Changing a minibinder against MraZ

The target is the transcriptional regulator MraZ from Actinomycetota.

Target sequence: MFTGEHERLLDEKGRLVLPPNFRRHLQDAAFIAKSLEAPCLMVYSAEEIEKVAERLIEQVQGKKVTADAQRRWSASISEVKTDAQGRIAIPTKLRDEIGLEREAVLIGVINRLEIWIPNEWNRIEGEPESELTESVWL

Starting binder: MSPAERRRLATQRIVEREGRRLIRRVARYPEASDGVLAILRRNLALIARIPEPNDMVALMNALLDESMDDQGRPSAAKMRAFERRYGQ

Structure prediction before any mutation:
């Protein structure tokens, strides 16, 4: 389970060190995708991305999600390895898509890690978080 | 100035900006005595003098984790341990 908020700087190679509590889940591989619902990156463990994929397949079969949406999401996923120092290298294309430069906020969101730029995260914290909703989940 | 020197300076400025943000955040806590802030400032000064930019970033990220306890409050003990480990 991923929880908490951690500030991070990226190094010159676009790498960031995962907090210790996140490393256990991401030891073998991390799967990074751009969120479709928010201006952030999502990072999944192998276990968690398999669960997301199973749900997506069921939603496409149940016609809640189109096959084209599945294709676009699946094609956008980048697999990266966690290095011996607990760092992941965030692909330049994904960094550019959210405007990520050298400063990041890492947020645990139960089944995934999210990577935000600080200005966008500060904007979200300023909004009411008054509702738990049954949202479309990706 | 060489390209490498420009990249190091750019990294140093980012680290120093993050360090000022950390000082301000820590200073809001009742636990943030003048002594605690002095330890934090010494740690930030050590980091800013590191020649290799990626090592500077690595230690800054470590300090961001090791300046606070598990409840998110400033920890002088963790900051002193950081200083002992990385300051010599």
């Amino acid at each position: 389970m991923f929880t908490g908020e951690h500030e991070r700087l990226l190094d010159e190679k676009g790498r960031l060190v995962l907090p210790p509590n996140f490393r256990r889940h991401l030891q073998d591989a991390a799967f990074i995708a751009k969120s479709l619902e928010a201006p952030c990156l999502m990072v999944y463990s192998a276990e968690e991305i398999e669960k997301v994929a199973e749900r997506l397949i069921e939603q496409v079969q149940g016609k809640k999600v189109t096959a084209d949406a599945q294709r676009r999401w699946s094609a956008s996923i980048s697999e990266v390895k966690t290095d011996a120092q607990g760092r992941i290298a965030i692909p330049t294309k994904l960094r550019d898509e959210i405007g990520l430069e050298r400063e990041a906020v890492l947020i645990g969101v139960i089944n995934r890690l999210e990577i935000w730029i600080p200005n966008e995260w500060n904007r979200i914290e300023g909004e009411p978080e008054s509702e738990l909703t049954e949202s479309v989940w990706l | 100035m060489s390209p490498a020197e420009r990249r190091r300076l750019a990294t140093q400025r980012i680290v120093e900006r993050e360090g000022r943000r950390l000082i301000r955040r820590v200073a809001r806590y009742p636990e943030a005595s003048d002594g605690v802030l002095a330890i934090l400032r010494r740690n930030l000064a050590l980091i800013a003098r590191i020649p290799e930019p990626n090592d500077m970033v690595a230690l800054m990220n470590a300090l961001l984790d090791e300046s606070m306890d598990d409840q998110g409050r400033p920890s002088a003990a963790k900051m002193r341990a950081f200083e002992r480990r990385y300051g010599q």

Every structure and outcome here is a computer prediction, and none has been measured.

Step 1. The starting design, our first incumbent, receives I14→V/A48→V/L64→Q. In the binder, I14 on helix 1 rests against the target's L9 and R102, A48 on helix 2 makes no lasting contact, and L64 on helix 3 lies against the target's E7. Predicted affinity holds level, and the incumbent stays. V14 keeps the same partners, V48 remains out of contact, and Q64 only grazes the target's E7 and R8. A slightly smaller hydrophobic side chain seems adequate at 14.

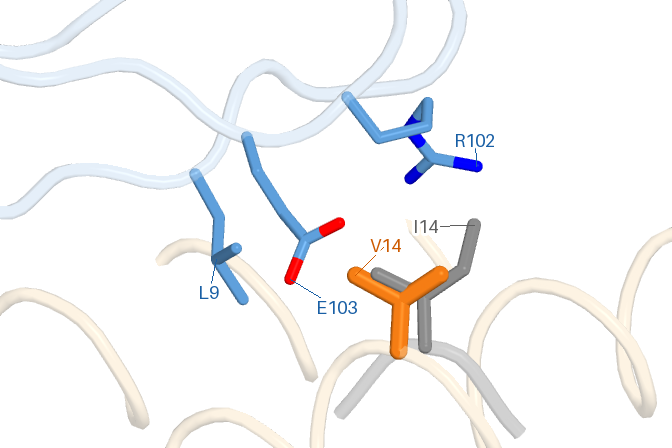
I14→V beside the target's L9, R102 and E103, with the old side chain gray, the new one orange and target residues blue. In every panel, a dashed line is a polar contact in that particular model; the text follows the consensus of the predictions, so the two can differ.

Step 2. Next comes R7→I/T11→L/D65→Q. The binder's R7 and T11, on helix 1, form a salt bridge to the target's E12 and a hydrogen bond to its R102, respectively, while D65 on helix 3 pairs with the target's R8. This is predicted to diminish binding sharply and is dropped. The model cannot place the variant reliably. Giving up these polar interactions together may be too costly, though no single change can be blamed.

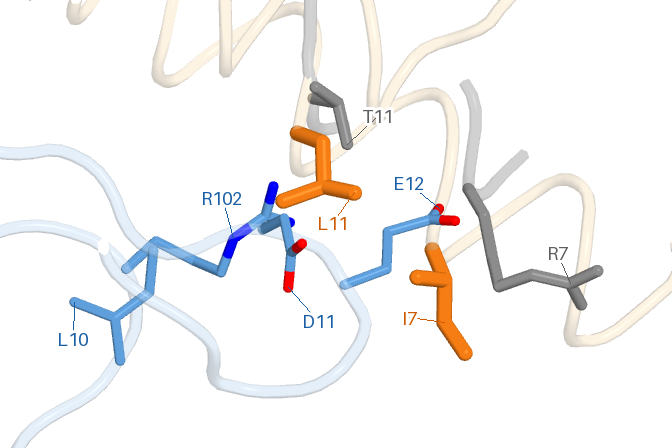
R7→I/T11→L laid onto the earlier design's pose, near the target's L10, D11, E12 and R102.

Step 3. I14→V/N54→D/L64→Q combines changes from step 1 with one on helix 3, where N54 touches the target's D11 and hydrogen-bonds to the backbone of its E12. Predicted binding is essentially unchanged, so the incumbent stands. V14 now also reaches the target's E103, and Q64 meets its E7. D54 sits near the like charges of D11 and E12 with no compensating salt bridge, and the binder's P53 loses touch with E12. Any gains and losses apparently cancel.

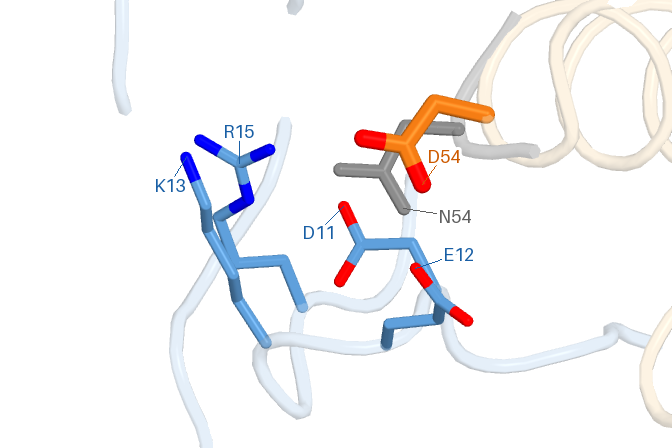
N54→D among the target's D11, E12, K13 and R15.

Step 4. I14→D/R21→Y alters helix 1, where I14 contacts the target's L9 and R102 and R21 forms a salt bridge with its E103. Predicted affinity falls steeply, and neither change is kept. No dependable binding mode emerges. Aspartate would put a charge against the target's leucine and close to the acidic E103, just as that glutamate loses an arginine partner, so either change could be responsible.

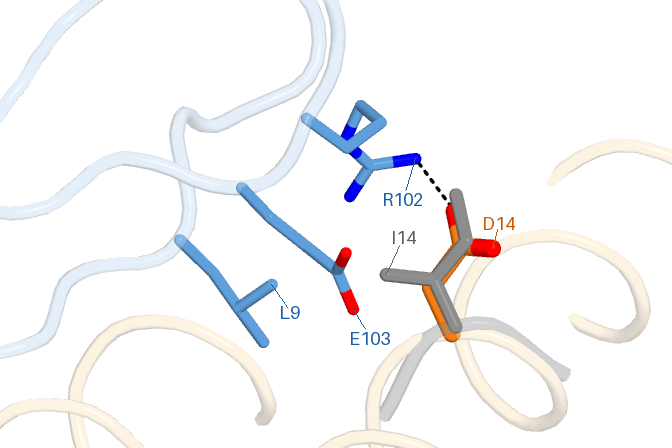
I14→D with the target's L9, R102 and E103.

Step 5. In T11→H/P53→H/L64→N, the binder exchanges its hydrogen bond partner for the target's R102, the proline lying against the target's E12, and the leucine beside its E7. The variant is predicted to bind much worse and is set aside. Its position on the target is uncertain. Since glutamine was tolerated at 64, I lean toward the bulky histidines as the cause, although the shorter asparagine is not cleared.

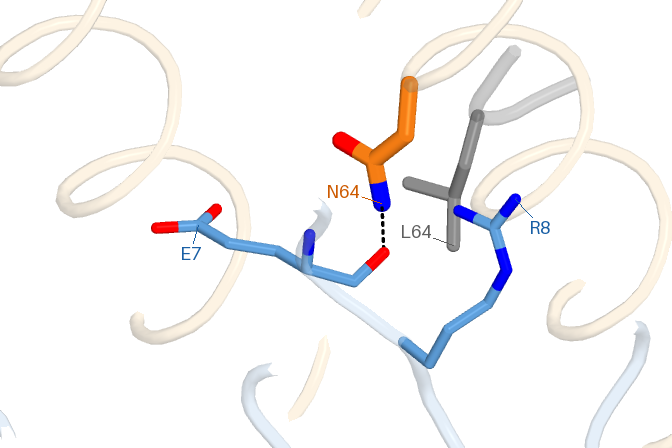
L64→N next to the target's E7 and R8.

Step 6. R7→Y/D65→F puts aromatic rings in place of the binder's salt bridges to the target's E12 and R8. Predicted affinity barely moves, and the incumbent remains. The binder shifts, with Y7 against the target's R102 and F65 against its R23, Q85 and G86. The binder's R21 and R25 give up their salt bridges to the target's E103 and E7. New ring contacts may offset the lost charge pairs, but in a different pose.

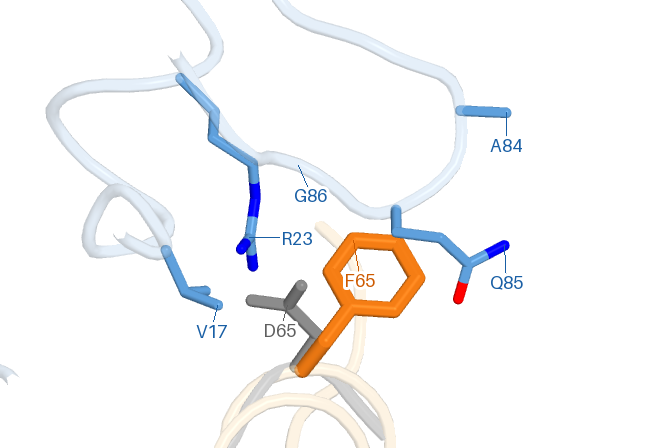
D65→F with the old binder laid onto the new pose, near the target's V17, R23, A84, Q85 and G86.

Step 7. V15→I/E18→P/R25→E falls entirely on helix 1. V15 and E18 both touch the target's L9, E18 also sits near its similarly charged E7 and E103, and R25 pairs with E7. The design is predicted to bind about as well as the incumbent, which stays. I15 retains the L9 contact, P18 only brushes the surface, and E25 finds no regular partner. The binder's T11 loses its hydrogen bond and I14 leaves L9, while Q71 gains a hydrogen bond to the target's T3. Relief from repulsion at 18 may be offset by these losses and by proline straining the helix.

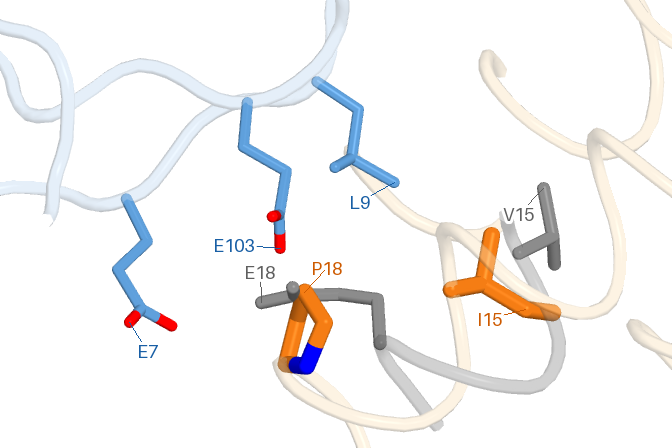
E18→P/V15→I facing the target's E7, L9 and E103.

Step 8. With E18→F/R21→Y/N54→E, the binder changes the glutamate over the target's L9, the arginine paired with its E103, and the asparagine bonded to its E12 backbone. Predicted affinity falls, and the variant is discarded. F18 spreads across the target's E7, R8, L9 and E103, and Y21 reaches its E7, V105 and P118. E54, however, faces the negative E12 without the backbone bond, and the binder's T11 loses its bond to the target's R102. The added packing probably fails to repay the lost polar interactions.

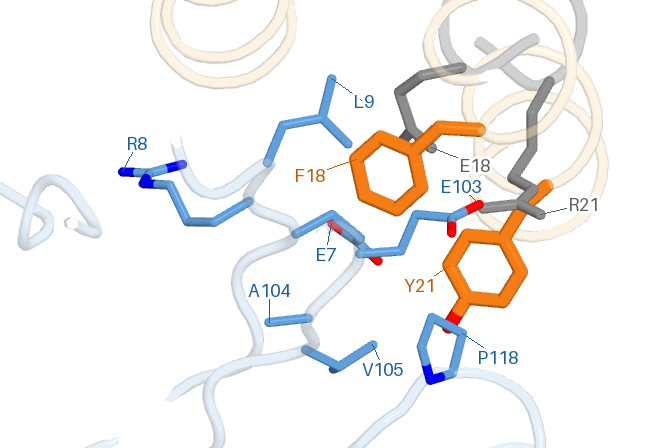
E18→F/R21→Y around the target's E7, R8, L9, E103, V105 and P118.

Step 9. R21→E/P53→R reverses the charge that pairs with the target's E103 and replaces the proline that meets its E12 at the start of helix 3. The pair is predicted to diminish binding severely, leaving the incumbent in place. The model finds no convincing arrangement. E21 would be expected to repel E103, and arginine may fit poorly where a compact proline sat.

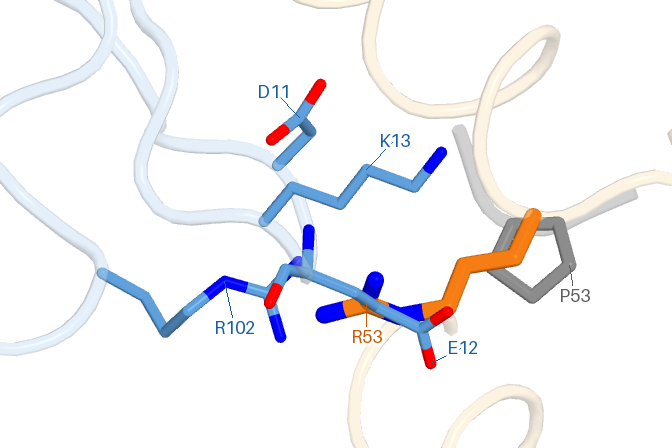
P53→R laid onto the earlier design's pose, beside the target's D11, E12, K13 and R102.

Step 10. N54→H/V57→Q changes neighbors on one face of helix 3. N54 bonds to the target's E12 backbone, and V57 nestles against its L9 and D11. Predicted affinity drops a long way, so both are rejected. The complex is too uncertain to read contacts from. Histidine may miss the backbone bond, and glutamine brings a longer, polar group to a site that seems suited to a small hydrophobic one.

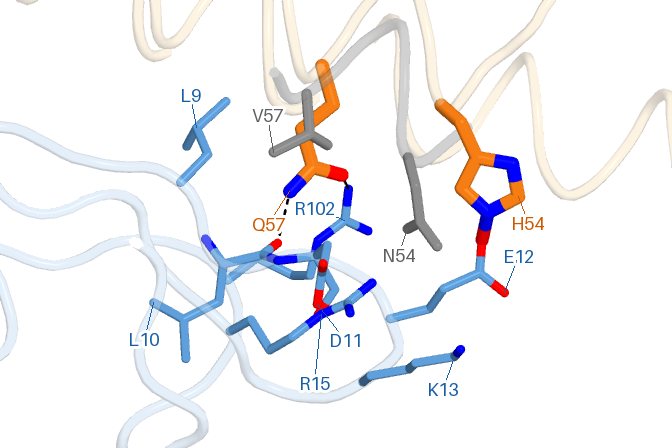
V57→Q/N54→H near the target's L9, D11, E12, K13 and R15.

Step 11. I14→W/R17→I/D65→N replaces the isoleucine against the target's L9 and R102, along with the binder's salt bridges to its E103 and R8. This design is predicted to bind far worse and goes no further. It has no trustworthy pose. Because D65 was replaced without net cost in step 6, crowding by tryptophan or the loss of R17 seems the likelier explanation.

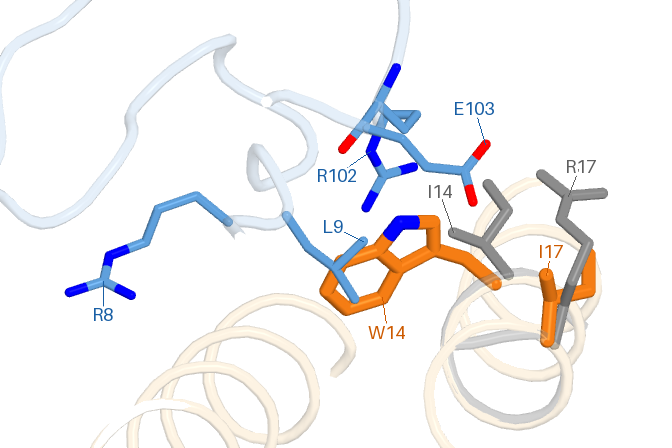
I14→W/R17→I laid onto the earlier design's pose, with the target's R8, L9, R102 and E103.

Step 12. The changes are I14→V/E18→A/A48→V. I14 meets the target's L9 and R102, E18 touches L9 while close to the target's acidic E7 and E103, and A48 has no stable contact. The combination is predicted to boost binding and becomes the incumbent. V14 keeps its partners, V48 still has none, and A18 touches L9 without the charge clash. The other changes were part of the neutral step 1, which points to E18→A. Alanine probably removes repulsion without proline's helix strain or phenylalanine's bulk.

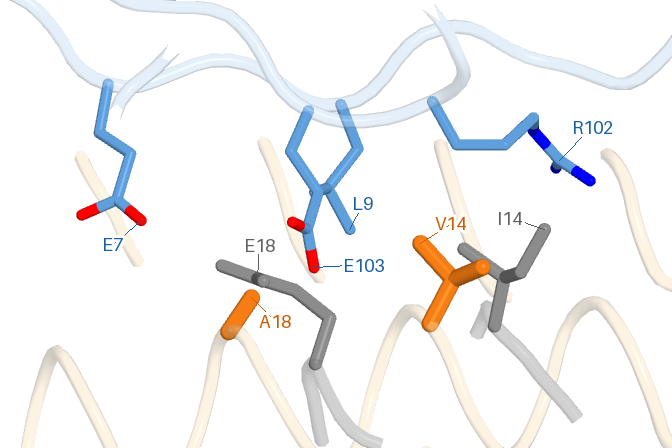
I14→V/E18→A opposite the target's E7, L9, R102 and E103.

Step 13. The new incumbent receives V14→I/N54→D. V14 lies against the target's L9 and R102, while N54 touches its D11 and bonds to its E12 backbone. Predicted affinity rises, and both changes are carried forward. I14 extends to the target's E103. D54 keeps the backbone bond and, though still near D11 and E12, forms salt bridges with the target's K13 and R15. Those bridges were absent in step 3, so aspartate's value probably depends on the surrounding residues, and the restored isoleucine may share the credit.

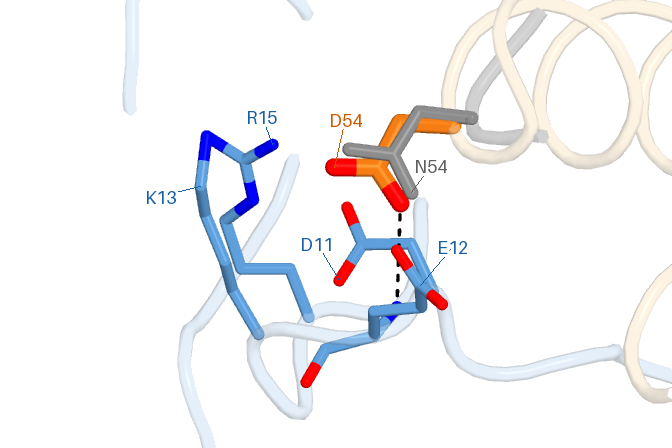
N54→D shown with the target's D11, E12, K13 and R15.

Step 14. R17→K/R21→F returns to helix 1. R17 pairs with the target's E103, and in the incumbent R21 bridges to both E7 and E103. The variant is predicted to bind considerably worse and is not retained. K17 preserves its salt bridge, but F21 makes no persistent contact, and the binder's I14 slips off E103. Losing R21's charge from this acidic patch is the most plausible cause.

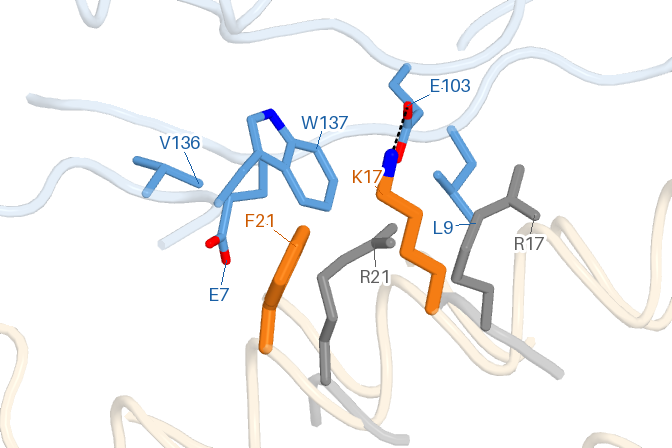
R21→F/R17→K with the target's E7, L9, E103, V136 and W137.

Step 15. On helix 3, N61→V/L64→Y replaces an asparagine that touches the target's R8, L9 and V17 and hydrogen-bonds to the L9 backbone, plus the leucine against its E7. Predicted affinity falls heavily, and the incumbent holds. V61 still meets R8 and L9 but loses V17 and cannot make the hydrogen bond. Y64 contacts E7 and R8, while the binder's I14 leaves L9 and E103 and its R21 releases E7. The missing backbone bond, tyrosine's bulk, or both may unseat helix 1.

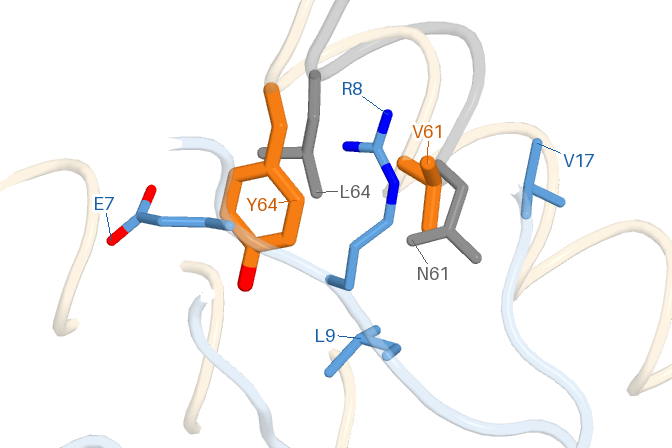
N61→V/L64→Y along the target's E7, R8, L9 and V17.

Step 16. D54→N/L64→A swaps the aspartate paired with the target's K13 and R15 and shortens the leucine lying against its E7. Together they are predicted to diminish binding greatly, and neither is adopted. N54 retains the bond to the target's E12 backbone but has no salt bridges, and A64 scarcely reaches E7. This fits a useful role for the charge at 54, although the lost packing at 64 may contribute too.

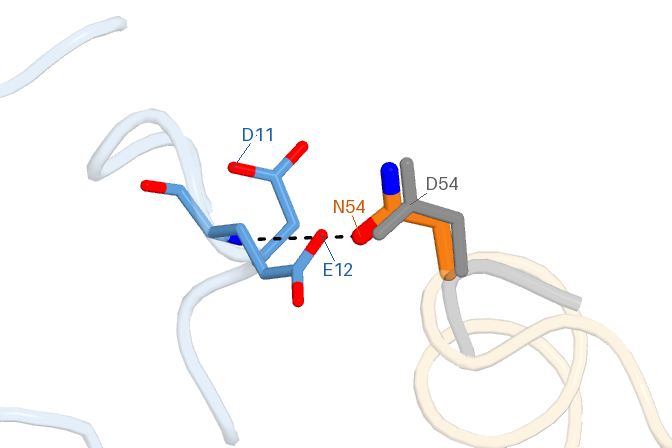
D54→N with the old binder laid onto the new pose, beside the target's D11 and E12.

Step 17. In V15→S/A18→S/R21→K, the binder's V15 by now only skims the target's L9, A18 sits against it, and R21 links the target's E7 and E103. Predicted affinity is much lower, so the incumbent is unchanged. The serines keep similar contacts, but K21 pairs only with E103, and the binder's D54 loses the target's K13. Lysine may be unable to span the acids as arginine's broad guanidinium group does, and hydroxyls probably suit L9 less well than methyls.

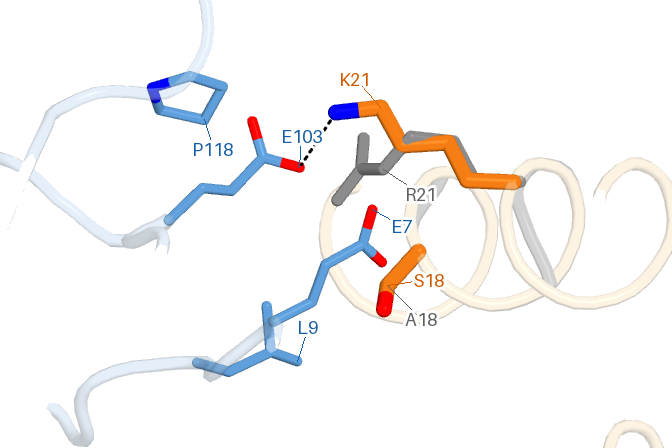
R21→K/A18→S near the target's E7, L9, E103 and P118.

Step 18. R25→H/V57→L/N61→Y involves R25, which no longer has a consistent target contact, V57 against the target's L9 and D11, and N61 with its bond to the L9 backbone. The design is predicted to bind substantially worse and is abandoned. The model does not settle on a reliable complex. The larger side chains at 57 and 61 likely hold helix 3 away from the target strand, and tyrosine would forfeit asparagine's hydrogen bond.

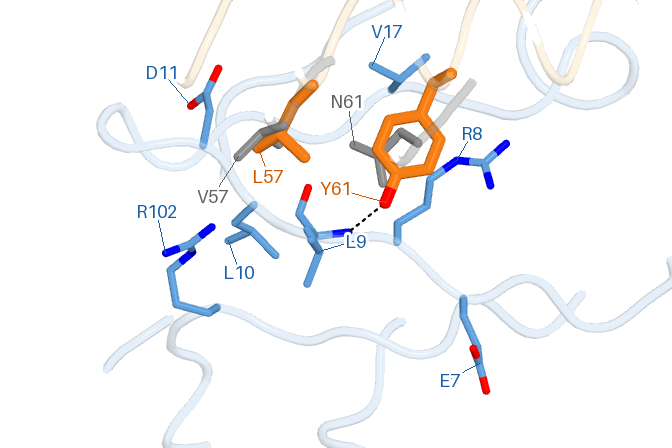
N61→Y/V57→L by the target's R8, L9, D11 and V17.

Step 19. R7→K/R17→N replaces the helix 1 arginines that form salt bridges with the target's E12 and E103, respectively. Predicted affinity falls, and the incumbent is kept. K7 touches E12 without a salt bridge, N17 hardly meets E103, and the binder's I14 also loses E103. Since the bridge from 7 was expendable in step 6's shifted pose, I suspect the loss at 17 more, though the changes were not separated.

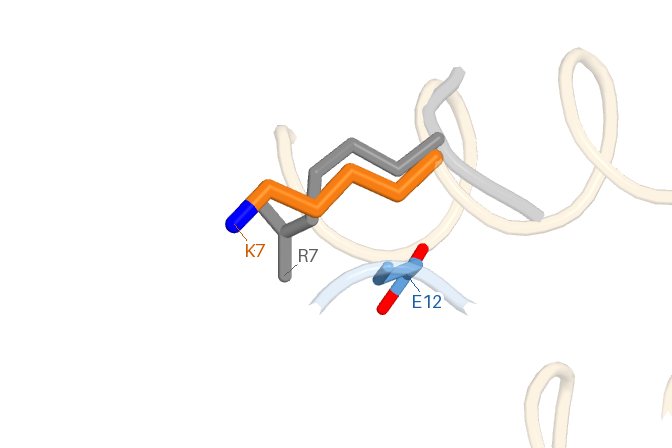
R7→K beside the target's E12.

The best design is the one from step 13, which differs from the start by E18→A/A48→V/N54→D. It is predicted to bind far better than the starting binder, and its modelled interface is confident.

Final binder: MSPAERRRLATQRIVERAGRRLIRRVARYPEASDGVLAILRRNLALIVRIPEPDDMVALMNALLDESMDDQGRPSAAKMRAFERRYGQ

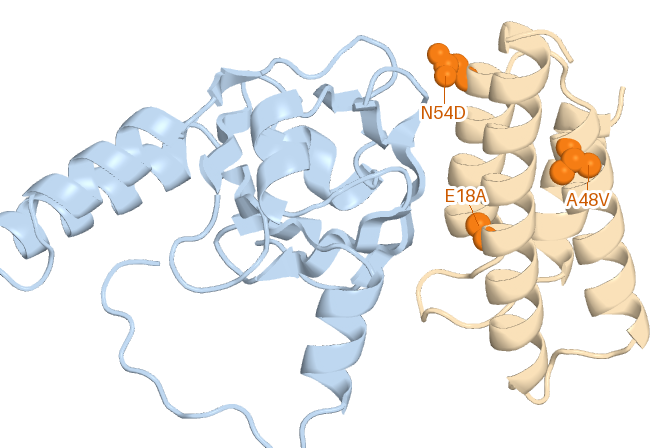
The whole final complex, with the target pale blue, the binder pale orange and side chains that differ from the start as orange spheres.

The predictions favor a binder that surrounds the target's L9 with modest hydrophobic side chains: isoleucine or valine at 14, alanine at 18, valine at 57 and methionine at 60. They also favor hydrogen bonds to the target's backbone, from N61 to L9 and from position 54 to E12. Aspartate is preferred at 54 when it can also reach the target's K13 and R15.

Around that core, the predictions favor positive charge facing the target's E7 and E103, with arginine at 21 and a basic residue at 17. The binder's T11, P53 and L64 are reasonable to keep, although glutamine is tolerated at 64. Its R7 and D65 provide salt bridges that appear more negotiable, and there is no clear sign that 25 or 48 matters much.

The things to avoid, on these predictions, are acids at 14, 18 or 21, bulky side chains at 14, 57 or 61, and trading the backbone hydrogen bonds or R21's salt bridges for extra packing. Because every step combined changes, these preferences remain inferences about individual positions.